Nanobody substitutions against a Mesorhizobium baseplate protein J-like domain-containing protein

The starting design was a nanobody that sat on a mostly helical patch of its target, a baseplate protein J-like domain-containing protein from Mesorhizobium. All structures and binding effects described here were computed, and none was measured.

Target: MKTHFMLEVRGFNAGETDIRDRLARDPILAADPQLAYVYEAVYEAVYDNPDGLKYCAVLCIGHADRVPAGSEDNRRAEEEKAAQERADNARSWILEMVNDLAYSAGYSPQQDWPNVERAVAYQVGVGAASLATPPGTLSAGLKNRRVEIVIAGVNVDVIDTYDDQKFVLGV

Starting nanobody: QVQLVESGGGLVQAGGSLRLSCAASGFTLEDYTMAWYRQAPGKEREWVAAIFSARGTTKYADSVKGRFTISRDNAKNTVYLQMNSLKPEDTAVYYCYVVVGRSYWGQGTQVTVSA

The predicted pose of the binder on its target:
Amino acid sequence: MKTHFMLEVRGFNAGETDIRDRLARDPILAADPQLAYVYEAVYEAVYDNPDGLKYCAVLCIGHADRVPAGSEDNRRAEEEKAAQERADNARSWILEMVNDLAYSAGYSPQQDWPNVERAVAYQVGVGAASLATPPGTLSAGLKNRRVEIVIAGVNVDVIDTYDDQKFVLGV
Amino acid sequence: QVQLVESGGGLVQAGGSLRLSCAASGFTLEDYTMAWYRQAPGKEREWVAAIFSARGTTKYADSVKGRFTISRDNAKNTVYLQMNSLKPEDTAVYYCYVVVGRSYWGQGTQVTVSA
């Protein structure tokens, strides 16, 4: 049984850190069903869990491109901030989508979604520590400015419905 | 872009039937959970039915169970709500709803059930 699903959303412009903005300008990306697997897995563990035996964990990893100018400390600070904001925004977007999906299923979701015993979501920004491609071009920047989303689960049917490959979206 | 367009509403006598349609564009409908909501004058919007992406299972509000049927035609990218044995309390504007990277509502279609 497959226990995790991996997806990467690429193509953030310089200074763009909110996945909601990234998706708003790319309707084809926003409508990709593999993107929906992210919040459907969480929804299943929370709301389609009659035996209480499903759980799901999400890790959002934010990445930046190398900043080409400025002092080393300033460049690193800028890279770390952008990466952390991408991770923070991805996590909050997932929780928002799970609440919206619960609403489509007739649930009245809580104003705050803080205590999800069956599902957890974390975030971390790694600055430019893990580039997808060597920096220095506009094309490289669009590949490096990204968010990685890892979803791990037990008995979550949505996770079993995808290939073992990491899905790369947006560039 | 994602767009939902409802149709099929109208005036019908109690005990009658109507079929609502929700034509979807900008996404592949079968990959997403779709829902119908309704809103009567002076009331909050209330959930009516859903058809889930996985396996196509359906779920209904207790007030419509046994009378309403949600279905989809994936070739037409359209969701339907078959409403039978209509009652005056079914009078409302009916909306379809989907989550595709964010939530979307249709414009609504009026259903009026006369006594």

Residues are numbered sequentially along each chain, not by an antibody scheme. The binder's Ala35, Tyr37, Trp47, Lys59, Tyr97 and Trp105 gathered around the target stretch from Asp100 to Gly106, with binder Phe52 alongside. CDR1 reached target Ala31 and Pro33, while the CDR3 backbone hydrogen-bonded to target Tyr39 and Trp93. Each mutant was made from and compared with the reference, the best design at that point.

1. Y97N replaced a CDR3 tyrosine that hydrogen-bonded to the backbone of target Asp100 and lay against target Tyr103 and Ser104. The predicted effect was strongly negative. No reliable pose emerged, and the short amide probably could not replace the ring's packing.

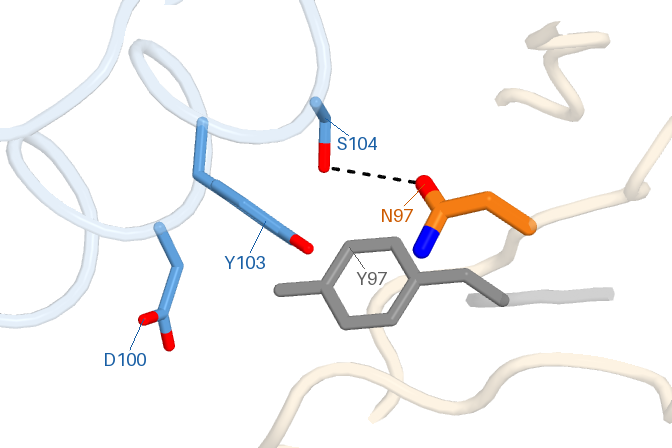
Y97N beside target Asp100, Tyr103 and Ser104, with the old side chain gray, the new one orange and target residues blue. These views use one predicted model apiece and draw its polar contacts as dashes; the text counts only contacts that most of the models share.

2. R102Y/S103L changed two CDR3 residues: Arg102 had grazed target Met97, and Ser103 had rested on target Asp100. The pair was expected to reduce affinity sharply. The binder could not be placed with confidence. More hydrophobic side chains may have been ill suited near the aspartate, though neither substitution was tested alone.

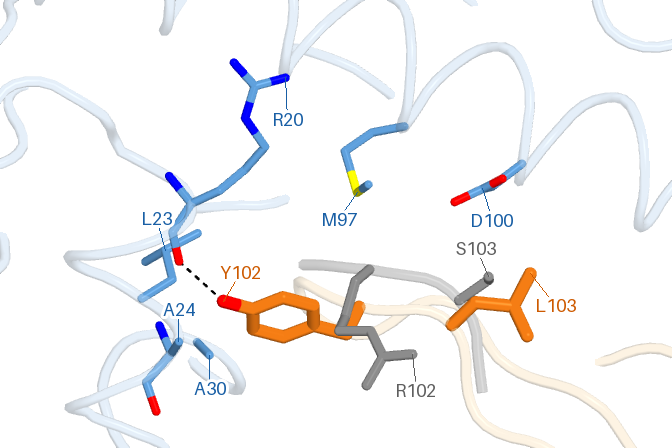
R102Y/S103L near target Met97 and Asp100.

3. V99L lengthened a CDR3 side chain that sat against target Asp100. It was predicted to destabilize the complex severely. The binding geometry became uncertain, suggesting that this site depended on valine's size and shape as well as its hydrophobicity.

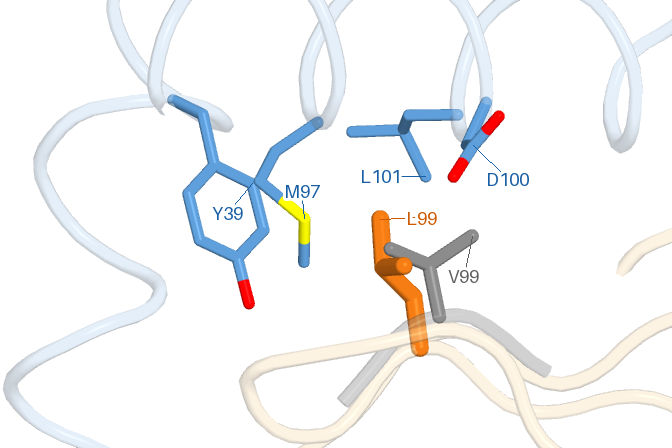
V99L among target Tyr39, Met97, Asp100 and Leu101.

4. V99P/S103T altered two CDR3 residues that both touched target Asp100. This mutant was expected to hurt binding badly, and it gave no dependable pose. Proline removes a backbone NH and may have distorted the loop, although the threonine could also have contributed.

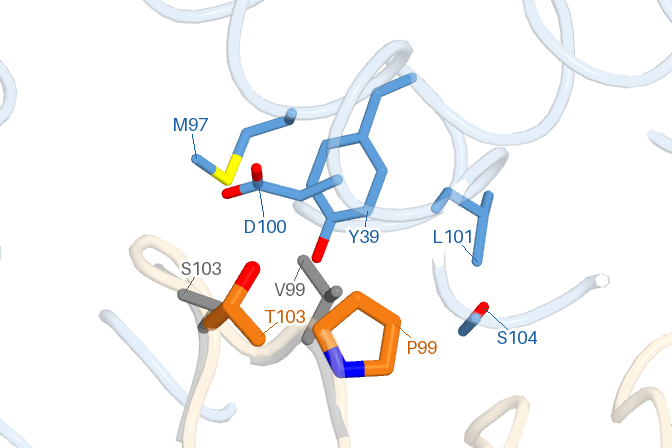
V99P/S103T laid onto the reference pose, near target Tyr39, Asp100 and Leu101.

5. G26L/V99I replaced a CDR1 glycine that brushed target Ala31, along with the valine against target Asp100. The predicted effect was again very negative, with no clear placement. Isoleucine keeps valine's branching, so its extra carbon, the loss of glycine's flexibility, or both may have been responsible.

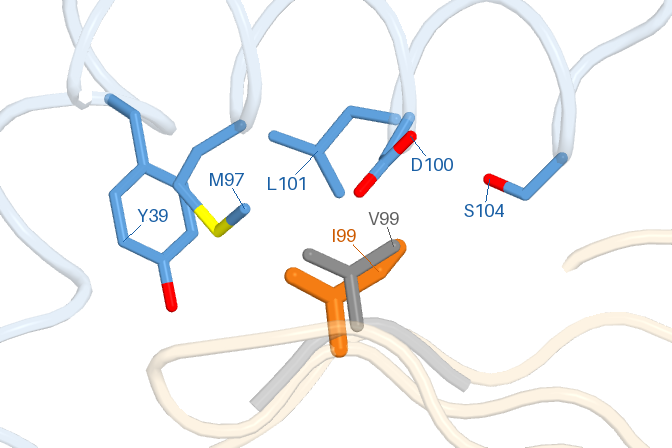
V99I among target Tyr39, Met97, Asp100 and Leu101.

6. S53K/V99A put lysine at a CDR2 position in faint contact with target Glu40 and trimmed the valine beside target Asp100. A large reduction in affinity was expected. No trustworthy contacts could be read. Alanine may have left a gap, but its effect could not be separated from the lysine's.

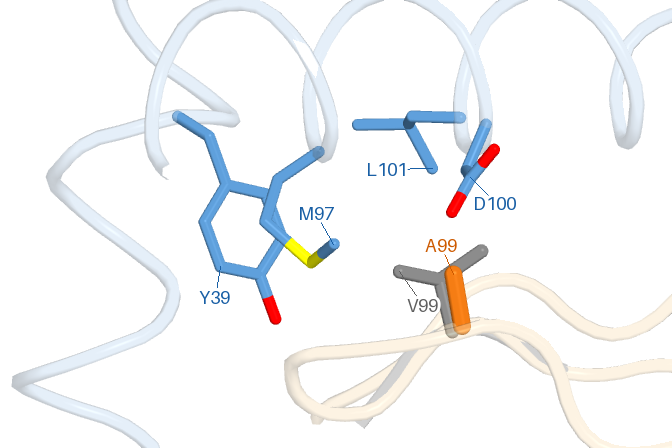
V99A laid onto the reference pose, with target Tyr39, Met97, Asp100 and Leu101.

7. D31S/F52L changed CDR1 Asp31, which leaned on target Pro33, and CDR2 Phe52, which packed against target Tyr43 and Ala105. Together they were predicted to destabilize the complex greatly. The pose was unresolved; lost aromatic packing was a plausible cause, as was the shorter side chain near the proline.

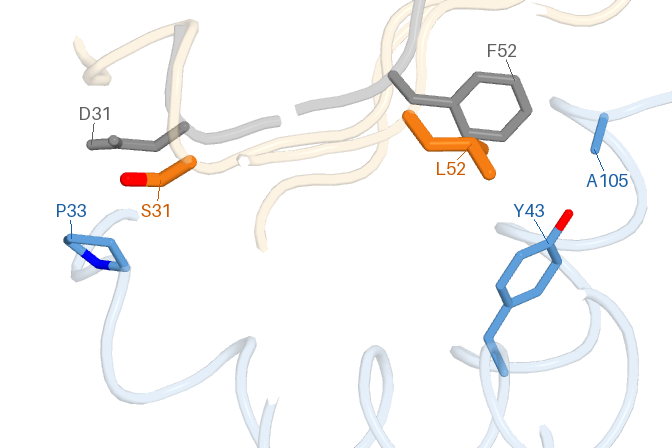
D31S/F52L with target Pro33, Tyr43 and Ala105.

8. Y97F/G101S removed the hydroxyl from the tyrosine bonded to target Asp100 and gave a side chain to CDR3 Gly101, whose backbone bonded to target Tyr39 and Trp93. The predicted effect was about neutral, and the reference was kept. Phe97 lost the hydrogen bond but still lay against target Tyr103 and Ser104. Ser101 retained both backbone bonds, touched target Ala30 and hydrogen-bonded to its backbone. A gain may have offset a loss, or both may have mattered little.

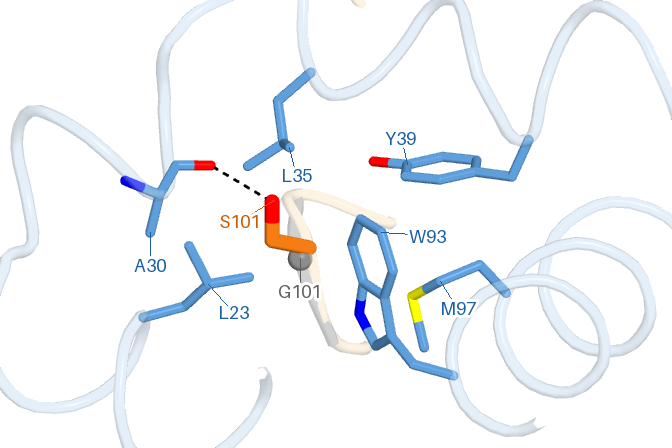
G101S near target Ala30, Tyr39 and Trp93.

9. A54R placed a long cationic side chain at a CDR2 position that had no consistent target contact. It was expected to enhance affinity, and this mutant became the reference. Arg54 only skimmed target Tyr37 and Tyr162, while binder Thr33 gained packing against target Leu101. Attraction to the acidic target may have helped, but these light contacts did not fully explain the result.

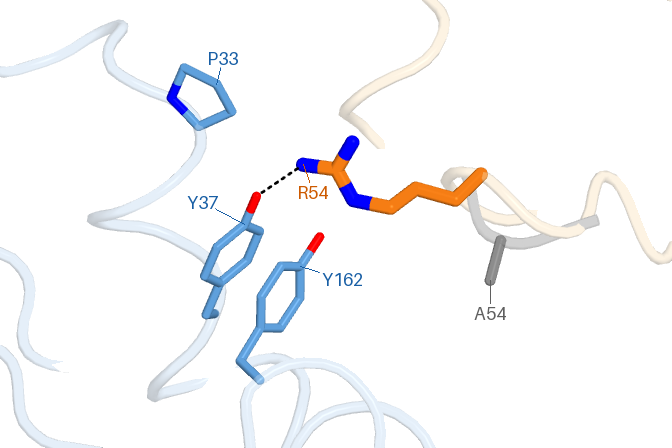
A54R with target Pro33, Tyr37 and Tyr162.

10. Y32L/Y97N replaced two tyrosines. CDR1 Tyr32 had hydrogen-bonded to the backbone of target Ala31 and Asp32 and touched Pro33, while Tyr97 had engaged target Asp100, Tyr103 and Ser104. The predicted effect was negative. Leu32 kept only the Pro33 contact, which binder Asp31 lost, and Asn97 hydrogen-bonded to target Ser104. Binder Phe27 now met target Ala31, and binder Tyr37 and Trp47 gained contacts with target Ser104, apparently too little to make up for the tyrosines.

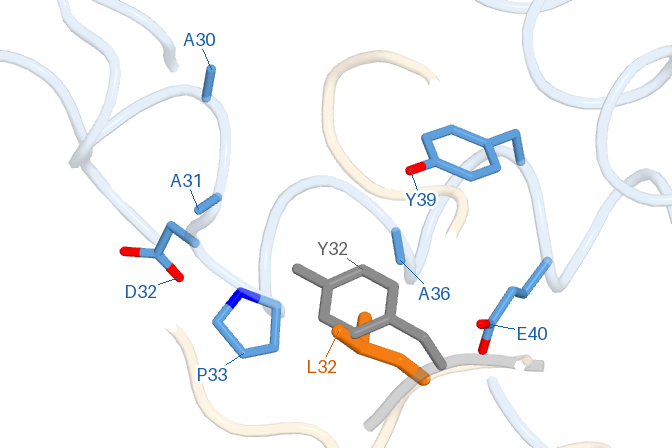
Y32L beside target Ala31, Asp32 and Pro33.

11. Y32D/T33N changed the same CDR1 tyrosine, seated on target Ala31 to Pro33, and its neighbor Thr33, which touched target Leu101. The combination was expected to hurt binding considerably. The binder adopted a different pose, in which its Asp32 had no lasting partner and its Asn33 met target Ile28. The original pair probably helped set the orientation.

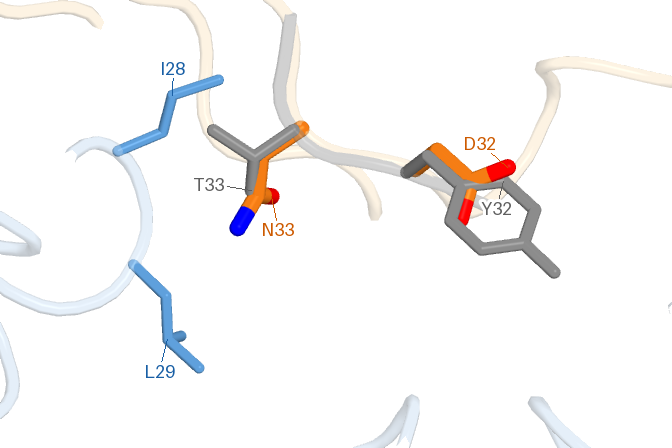
Y32D/T33N near target Ile28 and Leu29, with the old binder laid onto the new pose.

12. R54Y/Y97I exchanged the arginine that skimmed target Tyr37 and Tyr162 and the tyrosine on target Asp100, Tyr103 and Ser104. Marked destabilization was predicted, and no convincing pose was found. Losing the charge, the flat ring at binder position 97, or both could have accounted for it.

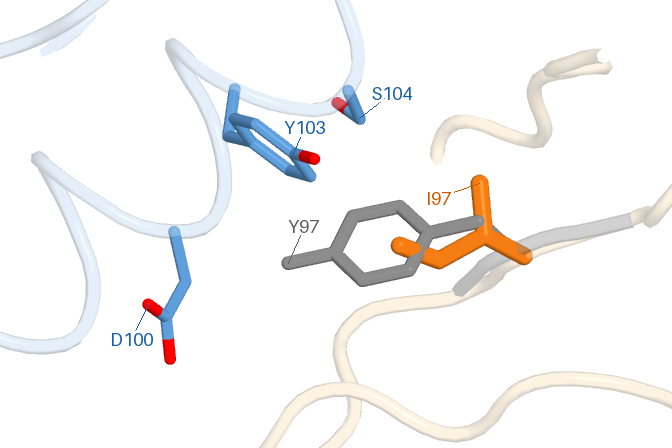
Y97I laid onto the reference pose, with target Asp100, Tyr103 and Ser104.

13. G101S/S103K modified two CDR3 residues that were only loosely engaged in the reference, Gly101 with target Ala30, Tyr39, Trp93 and Met97, and Ser103 with target Asp100. The predicted effect was strongly positive, and both substitutions joined A54R in the reference. Ser101 packed against target Ala30 and hydrogen-bonded to its backbone, while its own backbone bonded to target Trp93. Lys103 lay against target Asp100, a plausible charge match, although no salt bridge was seen. Both may have steadied the loop, but neither was tested alone.

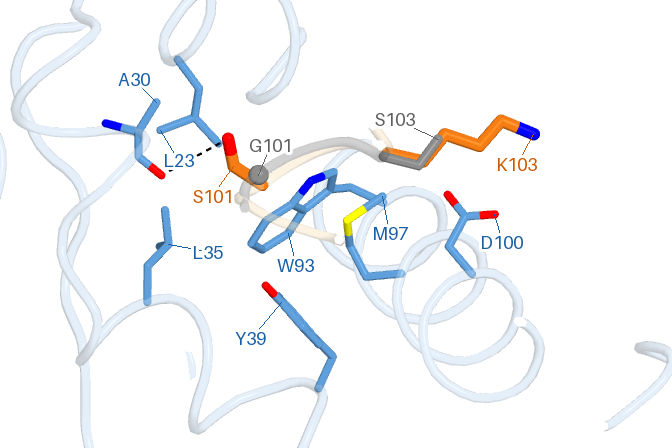
G101S/S103K with target Ala30, Trp93 and Asp100.

14. S53K replaced the CDR2 serine, which by now hydrogen-bonded to target Glu40. It was expected to reduce affinity substantially. Lys53 formed a salt bridge with Glu40, but binder Arg54 lost the one it made to that residue in the reference. Binder Thr33 and Phe52 also came away from target Leu101 and Tyr43, respectively. The lysine seemed to compete with the arginine and disturb nearby packing.

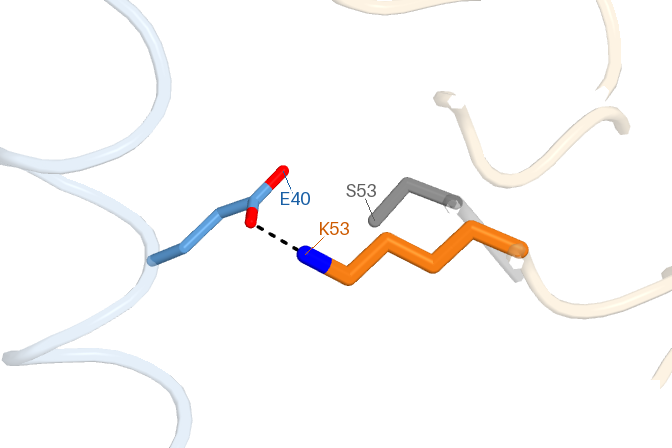
S53K beside target Glu40.

15. T33V swapped a hydroxyl for a methyl on the CDR1 residue resting against target Leu101. This was predicted to destabilize the complex heavily. No reliable pose was available to explain why, but the similar shapes of the two side chains suggested that the hydroxyl mattered.

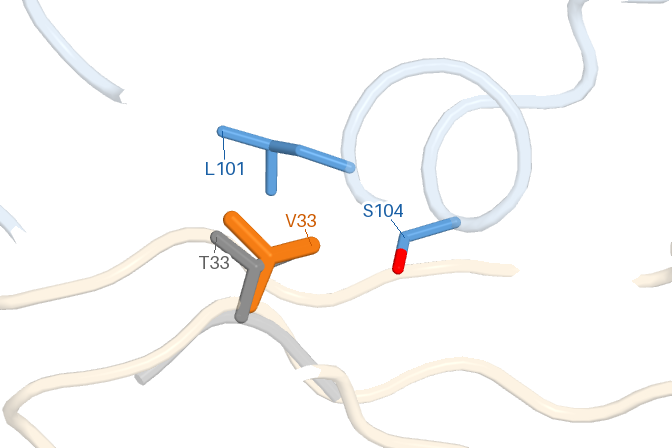
T33V laid onto the reference pose, with target Leu101 and Ser104.

16. A50Q enlarged a CDR2 residue in marginal contact with target Ser104. The substitution was expected to hurt binding greatly. Placement was uncertain, possibly because glutamine had no room so close to the target helix.

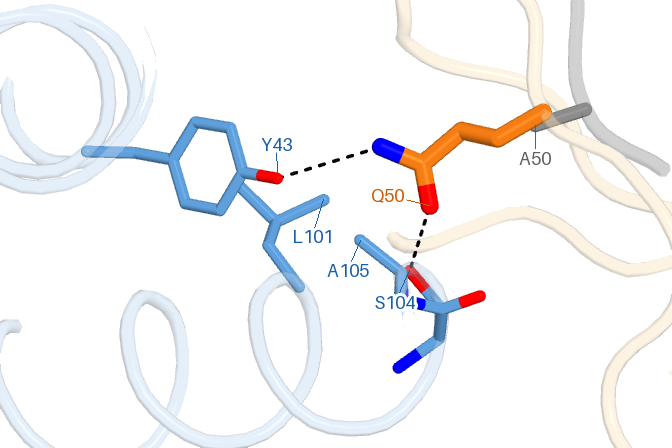
A50Q among target Tyr43, Leu101, Ser104 and Ala105.

The best design was mutant 13, carrying A54R/G101S/S103K. Its interface was modelled with confidence, and the substitutions together were expected to enhance affinity greatly over the start.

Final nanobody: QVQLVESGGGLVQAGGSLRLSCAASGFTLEDYTMAWYRQAPGKEREWVAAIFSRRGTTKYADSVKGRFTISRDNAKNTVYLQMNSLKPEDTAVYYCYVVVSRKYWGQGTQVTVSA

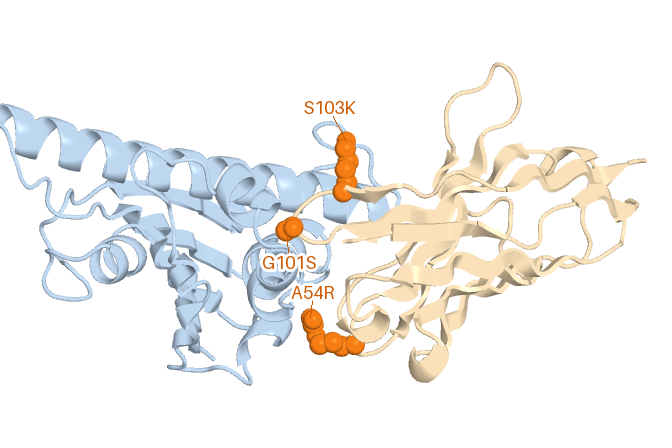
The final complex, with the target pale blue, the binder pale orange and the A54R/G101S/S103K side chains as orange spheres.

Overall, the predictions favored a binder that surrounded target Asp100 to Gly106 with aromatic residues. A ring at binder position 97 appeared important, and Phe52 was best retained. The binder's framework Tyr37, Trp47, Lys59 and Trp105 also held this stretch but were never varied. Between the rings, the predictions favored compact binder residues: Thr33, Ala50 and Val99.

Around target Ala30 to Pro33, the preferred binder offered hydrogen bonds to the backbone from Tyr32 and Ser101. It met target Glu40 with a small polar Ser53 and a cationic Arg54, and target Asp100 with Lys103. The predictions argued against added bulk at binder positions 50 and 99, removing the hydroxyl at 33, placing a competing lysine at 53, and combinations that stripped the rings from 32, 52 or 97.